Mutating a nanobody against a SpoVT-AbrB domain protein

An arginine projects from a helix of the target, a SpoVT-AbrB domain-containing protein from Hyphomicrobiales, beside a patch of small and hydrophobic side chains. The binder is a 123-residue nanobody, numbered sequentially rather than by an antibody scheme. All structures and binding outcomes here are computed, not measured.

Target sequence: MKAGRPPSWNPVAHLNSEVWTDVLTLASKARVTFPPAIRQRLPWLRGGAKYLLAVSEPGRRAELLPWDPTGQQAIERVRAAIDAAEAPERDDLALAAMDRFVRLSLDDAGRTTLSAPLASHLDTEVDQRVRVVVRGPRLWLWSERRWEAGRAARIAILANAERG

Starting nanobody: QVQLQESGGGLVQPGGSLRLSCAASGDFFFLYNMGWYRQAPGHQRELVAVKDTVGRTKYTESVKGRFTISRDNARKMVYLQMNSLKPEDTAVYYCNAESIILRGLDPDEYDYWGQGTQVTVSS

Predicted complex (target, then binder):
């Protein structure tokens, strides 16, 4: 019988207990499947959401929200904010909203297809791996390549805070 | 996901004026209700002014007619013009950004705060 290694102690486990992450592989035509582990952690995904709102964000990431009622309410507020904007800014904001906010359908197996604008934003044409991050009710996606490229910047944020 | 930085605080005599600025970093600034809050020593933080995503404003009663909130979405800036300052306005002033997207989704983390800027009104 070989002696086992002692369990390693993870000093950041208490800092990250609220965050869950995994890497998913896109199927053909940019299809992603959310496994039970993700669906169980998100109340709105457990509840059988059939549509999602995808919101493209800086850093080549997207946040996914339940469409009913959160996504619908968000789109109504976006429309109201655009309508209240002064010309000429209004047209630019409307065009930006068309690129940023995409509704996706989700089937009973937890599968959805990333629309072409979303797949382009996430930069998944060259890397079919998608990093999923869940914290509380919130869900984000990156391509794994973009997630890894941002690692040094995320580490530097903590180092800069220490220098105070 | 917004970072906020206030500036423009300082020492001013009663009856004077100050203009506070709040610079926001992050995307889609126009989707945030922007506000100013203040906290005096020994008091709870209180709302001063808010300007929502459609341009509506609300002020606490004690500052109406003296303070004006404004925002510049293109520059991602929020301002608080404070006129006719009184000693009771002495406080740390905080910029706040409330996400209209997150408000119905995340009951614990739907807004962001700046570090605050001190305003002191004394003779």
């Amino acid at each position: 019988m070989k002696a086992g290694r002692p369990p390693s102690w993870n000093p950041v486990a208490h800092l990250n207990s609220e965050v869950w992450t995994d890497v998913l592989t896109l199927a053909s035509k940019a299809r992603v499947t959310f496994p039970p582990a993700i669906r169980q952690r998100l109340p709105w995904l457990r509840g059988g959401a059939k549509y999602l709102l995808a919101v493209s964000e800086p850093g080549r990431r997207a946040e996914l929200l339940p469409w009913d009622p959160t996504g619908q309410q968000a789109i109504e507020r976006v429309r109201a904010a655009i309508d209240a904007a002064e010309a000429p800014e209004r047209d630019d904001l409307a065009l930006a909203a068309m690129d940023r906010f995409v509704r996706l359908s989700l089937d009973d197996a937890g599968r959805t297809t990333l629309s072409a604008p979303l797949a382009s934003h996430l930069d998944t044409e060259v890397d079919q791996r998608v990093r999923v991050v869940v914290r509380g009710p919130r869900l984000w996606l990156w391509s794994e390549r973009r997630w890894e490229a941002g690692r040094a910047a995320r580490i530097a944020i903590l180092a800069n805070a220490e220098r105070g | 996901q917004v970072q906020l930085q206030e500036s423009g605080g300082g020492l001013v005599q009663p009856g004077g004026s100050l203009r506070l600025s709040c610079a926001a970093s992050g995307d889609f600034f126009f989707l945030y209700n922007m506000g100013w809050y203040r906290q005096a020593p020994g008091h709870q933080r209180e709302l001063v002014a808010v300007k929502d995503t459609v341009g509506r404003t609300k002020y606490t009663e004690s500052v109406k007619g003296r303070f004006t909130i404004s925002r510049d979405n293109a520059r991602k800036m929020v301002y608080l013009q404070m006129n006719s300052l009184k000693p009771e306005d002495t406080a740390v002033y905080y910029c706040n950004a409330e996400s209209i997207i997150l408000r119905g989704l995340d009951p614990d983390e739907y807004d962001y705060w700046g570090q605050g800027t001190q305003v002191t009104v004394s003779s």

Initially, the binder's CDR1 lies against target Pro58, Val78, Leu93, Arg100 and Phe101, and CDR2 touches Ala80. CDR3 runs past target Arg77 toward Arg135 and Arg138. Each variant is made from the best design so far, the parent, and replaces it only if predicted to bind better.

The variant with tyrosine in place of Gly104 in CDR3, modelled with the target, is seemingly a weaker binder. The glycine only grazes target Thr70, and the variant cannot be placed reliably. The loop may need glycine's flexibility or small size. The parent stays.

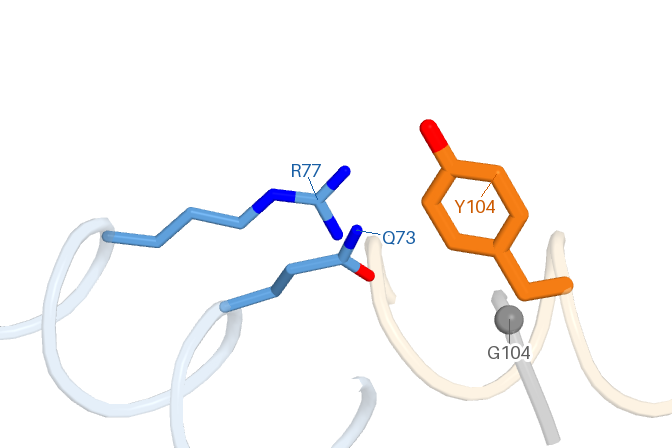
Tyrosine in place of Gly104, overlaid on the parent's pose near target Gln73 and Arg77, with the old side chain gray, the new one orange and target residues blue. These views use one predicted model apiece and draw its polar contacts as dashes; a bond that most other predictions lack is treated as absent in the text.

In this model, glutamate in place of Phe28 in CDR1 appears to leave the binder better at binding the target. The phenylalanine rests against target Arg100. Glutamate keeps that contact and adds a salt bridge, a plausible source of the gain, while binder Ile100 picks up target Val78. This variant becomes the parent.

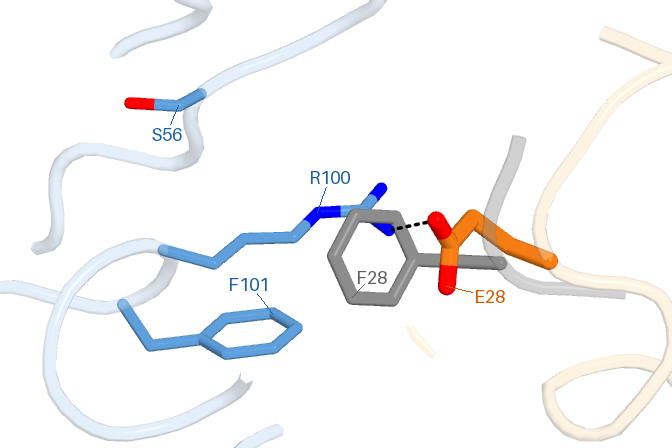
Glutamate in place of Phe28, with target Ser56, Arg100 and Phe101.

With proline in place of Val54 in CDR2, the binder is predicted to bind far more weakly. Valine sits against target Ala80 and Ala84, a helical surface suited to a small hydrophobic group. Proline yields no dependable complex, perhaps because its ring constrains the backbone. It is dropped.

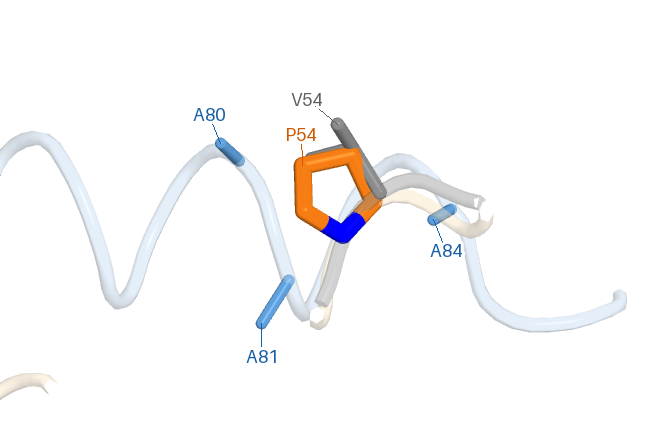
Proline in place of Val54, with target Ala80, Ala81 and Ala84.

Per the model, binding with phenylalanine in place of Asp27, tryptophan in place of Thr53 and tyrosine in place of Glu109 falls far below the parent's. In the parent, Asp27 touches target Pro58, Thr53 skims Ala81 and Ala84, and Glu109 forms salt bridges with Arg135 and Arg138. The variant's position is uncertain. Lost charge or added bulk could be responsible, and none of these mutations is kept.

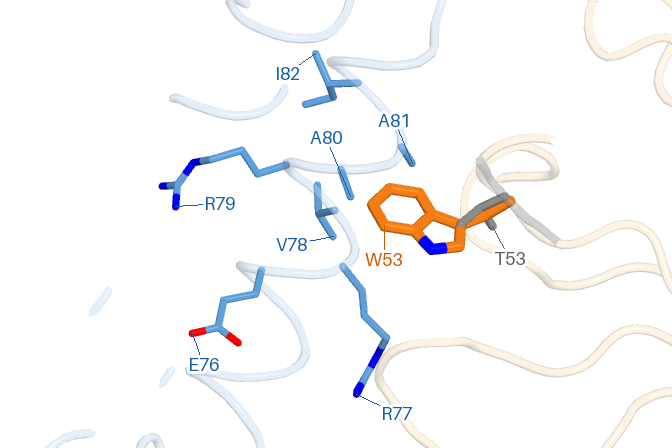
Tryptophan in place of Thr53, overlaid on the parent's pose beside target residues Glu76 through Ile82.

The variant with glutamate in place of Leu102 in CDR3 is, as modelled, a much weaker binder. Leucine leans on target Arg138, which might seem to invite an acid, yet no reliable complex emerges. Target Glu63 is also close and may repel the new carboxylate. Leucine stays.

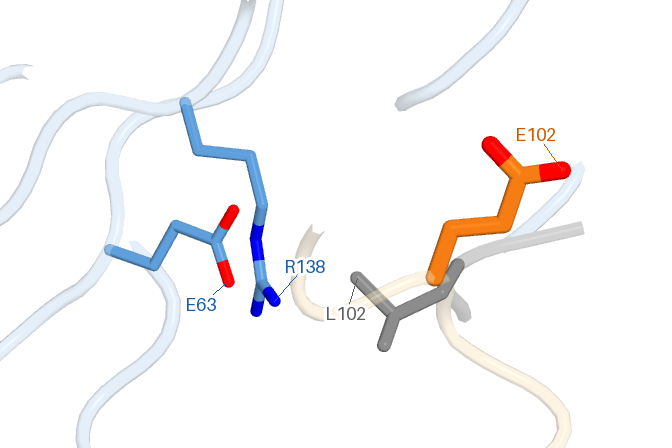
Glutamate in place of Leu102, with target Glu63 and Arg138.

Threonine in place of Ile100, together with glutamine in place of Glu109, appears in this model to leave the binder far worse at binding. Binder Ile100 makes a backbone hydrogen bond to target Arg77 and nestles against Arg77 and Val78. Threonine offers less hydrophobic surface, and glutamine lacks the charge that pairs with target Arg135 and Arg138. Either could explain the unresolved placement, and both are discarded.

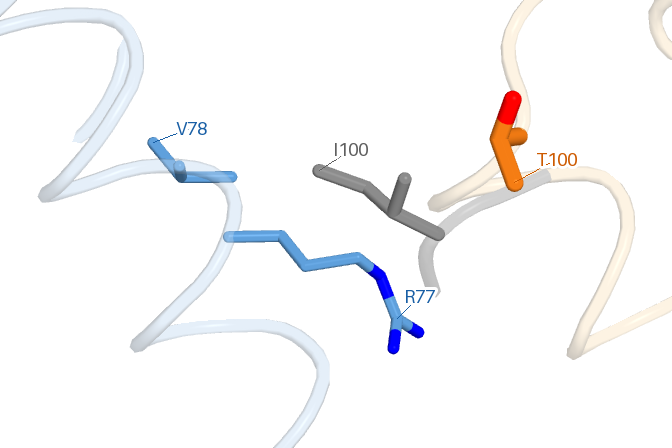
Threonine in place of Ile100, with target Arg77 and Val78.

With asparagine in place of Phe30, leucine in place of Ile101 and phenylalanine in place of Leu102, predicted binding is much weaker. The original side chains contact target Leu93, Phe101 and Arg138, respectively. The variant makes one hydrophobic contact polar and reshapes the others, and it has no trustworthy fit. The causes cannot be separated, and the parent stands.

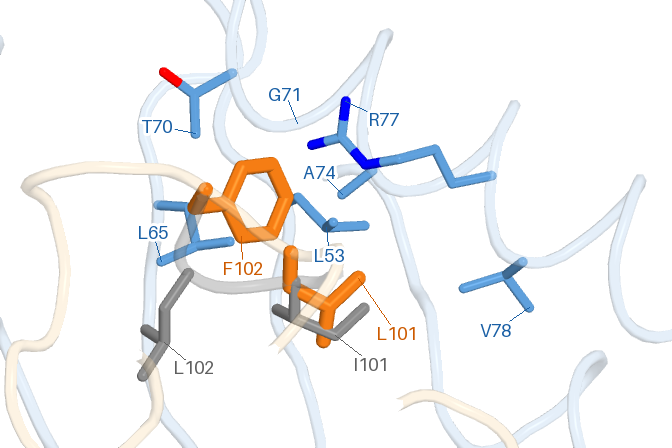
Phenylalanine in place of Leu102 and leucine in place of Ile101, overlaid on the parent's pose near target Leu65, Ala74, Arg77 and Val78.

Per the model, aspartate in place of Leu102 sends binding sharply downward. The leucine's contact with target Arg138 gives way to an uncertain complex, as it does with glutamate. That both acids fare poorly supports the inference that negative charge is unwelcome near target Glu63. The mutation is dropped.

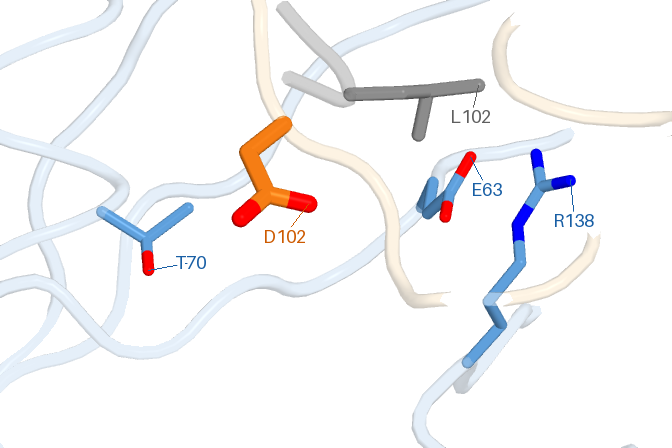
Aspartate in place of Leu102, overlaid on the parent's pose with target Glu63, Thr70 and Arg138.

The variant with valine in place of Ile100, phenylalanine in place of Ile101 and valine in place of Leu105 is seemingly a far weaker binder in the modelled complex. In the parent, Ile100 meets target Arg77 and Val78, Ile101 meets Phe101, and Leu105 meets Leu65, Pro66 and Pro137. All remain hydrophobic, yet the variant finds no secure placement, suggesting that shape matters somewhere along this stretch. The parent is retained.

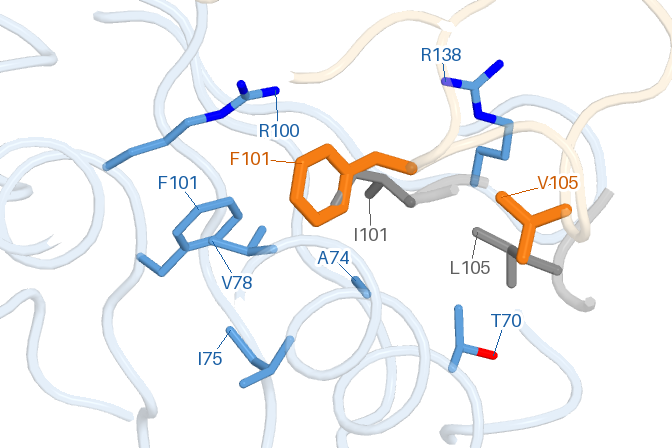
Phenylalanine in place of Ile101 and valine in place of Leu105, with target residues including Ala74, Val78, Phe101 and Arg138.

In this model, tyrosines in place of Glu28 and Arg103 appear to leave the binder much worse at binding. Glu28 forms a salt bridge with target Arg100, and Arg103 has a backbone hydrogen bond to target Arg77. Tyrosine cannot make that salt bridge, but without a credible complex the loss cannot be pinned on either position. Neither mutation is kept.

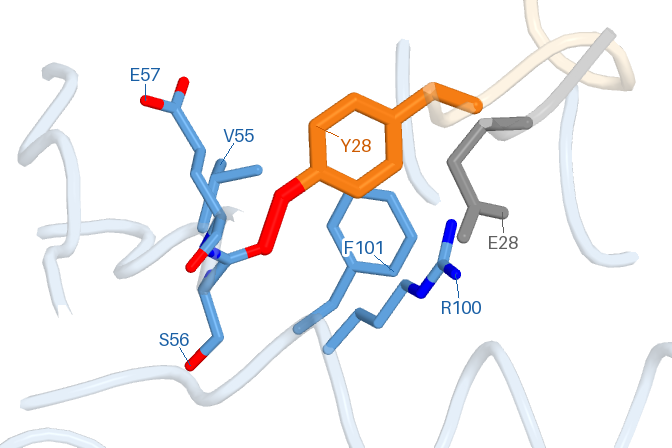
Tyrosine in place of Glu28, with target Val55, Ser56, Glu57, Arg100 and Phe101.

With glutamine in place of Ile100, the binder is expected to bind far more weakly, and its placement becomes unreliable. Glutamine could in principle keep the backbone hydrogen bond to target Arg77. The likelier loss is isoleucine's branched hydrocarbon against Val78 and the stem of Arg77. Isoleucine stays.

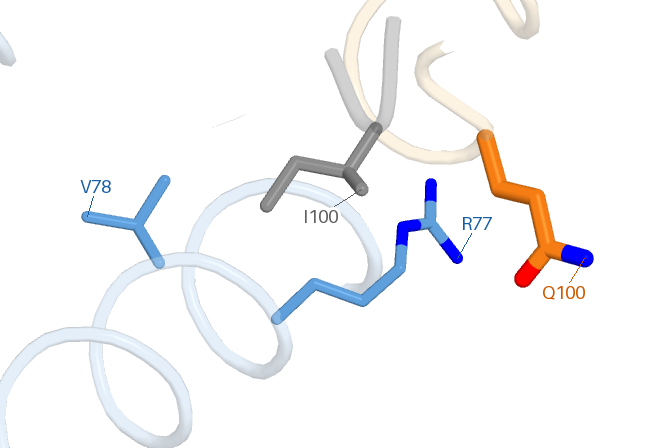
Glutamine in place of Ile100, overlaid on the parent's pose with target Arg77 and Val78.

Per the model, binding with aspartate in place of Ile100 drops steeply relative to the parent. Although target Arg77 is adjacent, the acid produces no convincing complex. This position apparently needs to cover the nonpolar surface of Arg77 and Val78 more than it needs an opposite charge. The parent is unchanged.

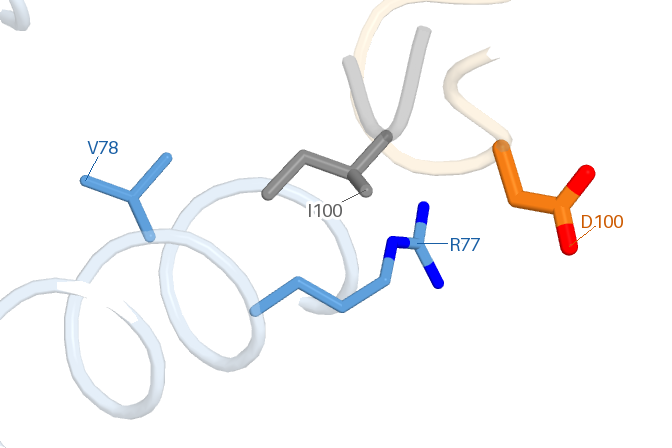
Aspartate in place of Ile100, overlaid on the parent's pose with target Arg77 and Val78.

The variant with glutamate in place of Arg103, modelled with the target, is seemingly a stronger binder. Arginine puts a positive charge near target Arg77. Glutamate keeps the backbone hydrogen bond, lies against Arg77 and forms a salt bridge with it, probably turning repulsion into attraction. The binder also shifts: Asp27 takes over from Glu28 in the salt bridge to target Arg100, and Phe30 reaches target Ile82. This variant becomes the parent.

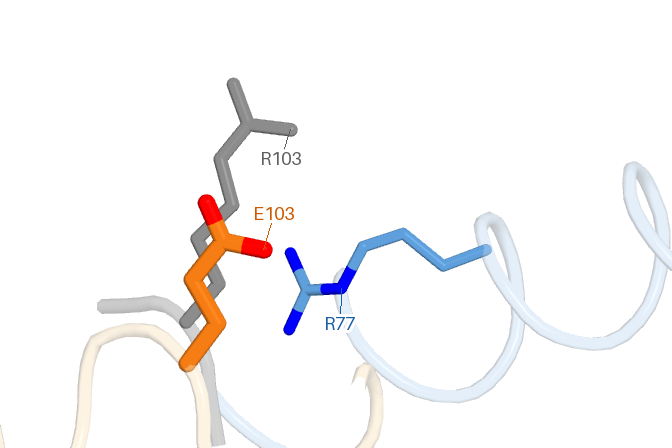
Glutamate in place of Arg103, with target Arg77.

In this model, phenylalanine in place of Glu28, asparagine in place of Gly55 and histidine in place of Leu102 together appear to improve binding. Glu28 by now only brushes target Arg100, whereas the restored phenylalanine rests against it. Neither residue at binder position 55 makes a lasting contact. Histidine trades leucine's contact with target Arg138 for a hydrogen bond to Glu63.

The binder moves again, bringing its Glu109 against target Arg138. It gives up the Asp27 salt bridge to Arg100, the Glu103 backbone bond to Arg77 and the Leu105 contact with Pro66. No mutation can be credited alone, and all three pass into the new parent.

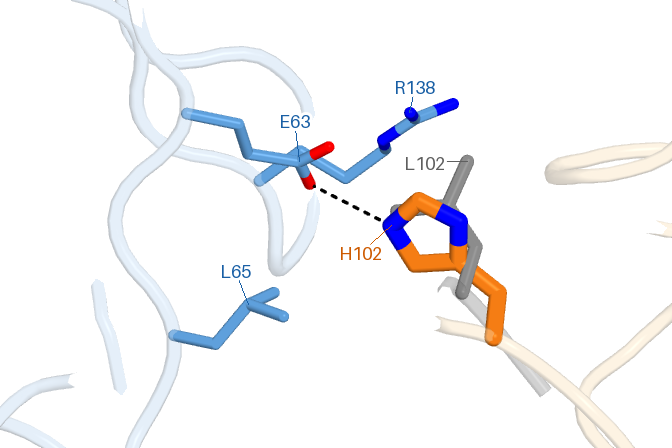
Histidine in place of Leu102, with target Glu63, Leu65 and Arg138.

With phenylalanine in place of Ile101 and serine in place of His102, the binder is predicted to bind much more weakly. Ile101 fits against target Ala74 and Phe101, where a ring may be too bulky, and serine may be too short to reach Glu63. The complex is too uncertain to tell which matters, and both mutations are dropped.

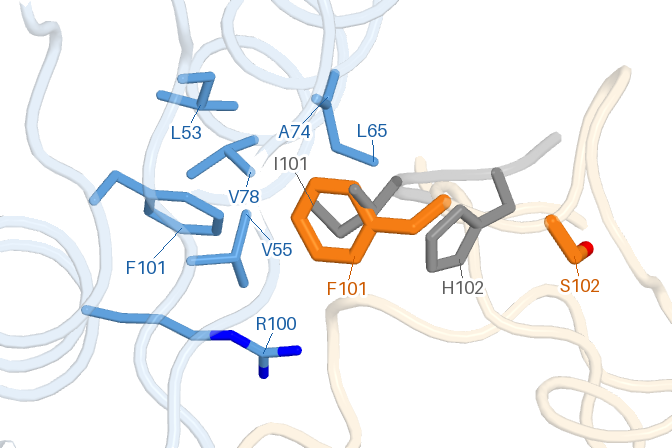
Phenylalanine in place of Ile101 and serine in place of His102, with target residues including Leu65, Ala74, Val78 and Phe101.

Per the model, binding with isoleucine in place of Phe28 and leucine in place of Phe30 moves upward. Phe28 lies against target Arg100, whereas isoleucine only lightly touches Leu93, Ala96 and Arg100. Leu30 keeps the contact with target Leu93 and exchanges Ile82 for Glu89. As the binder resettles, Asp27 regains its salt bridge to target Arg100, Leu31 meets that arginine, and Ile101 makes a backbone hydrogen bond to Arg77. The smaller side chains may permit better seating, and the pair is carried forward.

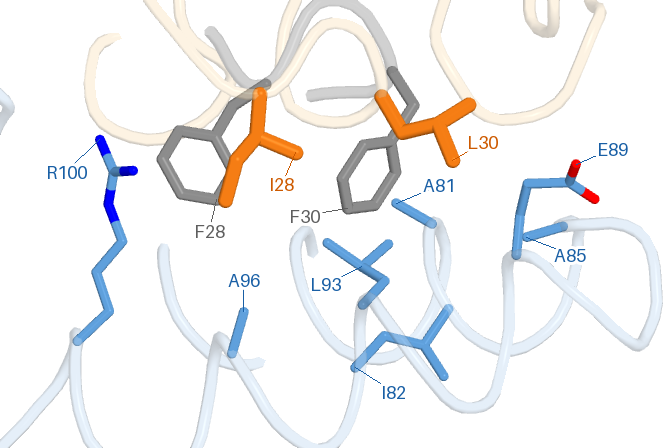
Leucine in place of Phe30 and isoleucine in place of Phe28, with target residues including Ile82, Glu89, Leu93, Ala96 and Arg100.

The variant with methionine in place of His102 is, as modelled, a weaker binder. Methionine settles against target Glu63 and Leu65 but loses histidine's hydrogen bond to Glu63. Nonpolar contact apparently does not make up for that polar pairing, so histidine stays.

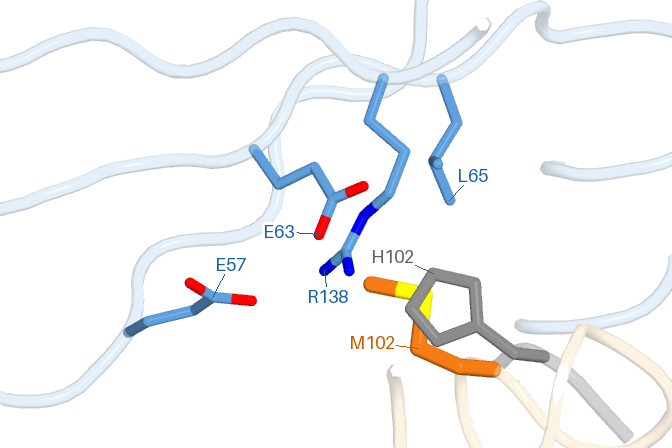
Methionine in place of His102, with target Glu57, Glu63, Leu65 and Arg138.

The best design overall differs from the start by Ile28, Leu30, Asn55, His102 and Glu103. It is predicted to bind far better than the starting nanobody, with a confidently modelled interface.

Final nanobody: QVQLQESGGGLVQPGGSLRLSCAASGDIFLLYNMGWYRQAPGHQRELVAVKDTVNRTKYTESVKGRFTISRDNARKMVYLQMNSLKPEDTAVYYCNAESIIHEGLDPDEYDYWGQGTQVTVSS

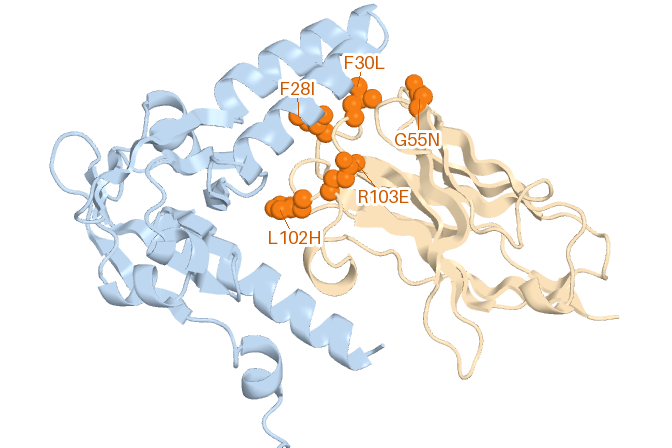
The final complex, with the target pale blue, the binder pale orange and side chains that differ from the start as orange spheres.

The predictions favor a binder that meets target Arg77 in several ways: isoleucine at binder position 100 against its stem and Val78, backbone hydrogen bonds from positions 100 and 101, and glutamate at 103 for its charge. Binder Ile101 covers target Ala74 and Phe101, and position 102 does best with histidine bonding to Glu63. Acids at binder positions 27 and 109 pair with target Arg100 and Arg135, though neither is tested alone. Moderate-sized hydrophobic residues suit the remaining surface, with Leu30 and Leu31 at target Leu93, Val54 at Ala80 and Ala84, and Ile28 in light contact.

The predictions disfavor glutamine or aspartate at binder position 100, acids or methionine at 102, arginine at 103, proline at 54 and tyrosine at 104. Phenylalanine at 101 is also suspect, though it appears only alongside other mutations. A nearby target arginine is not reason enough to add an acid, which seems to help only where it can reach the charge without giving up needed hydrophobic contact or approaching another acid.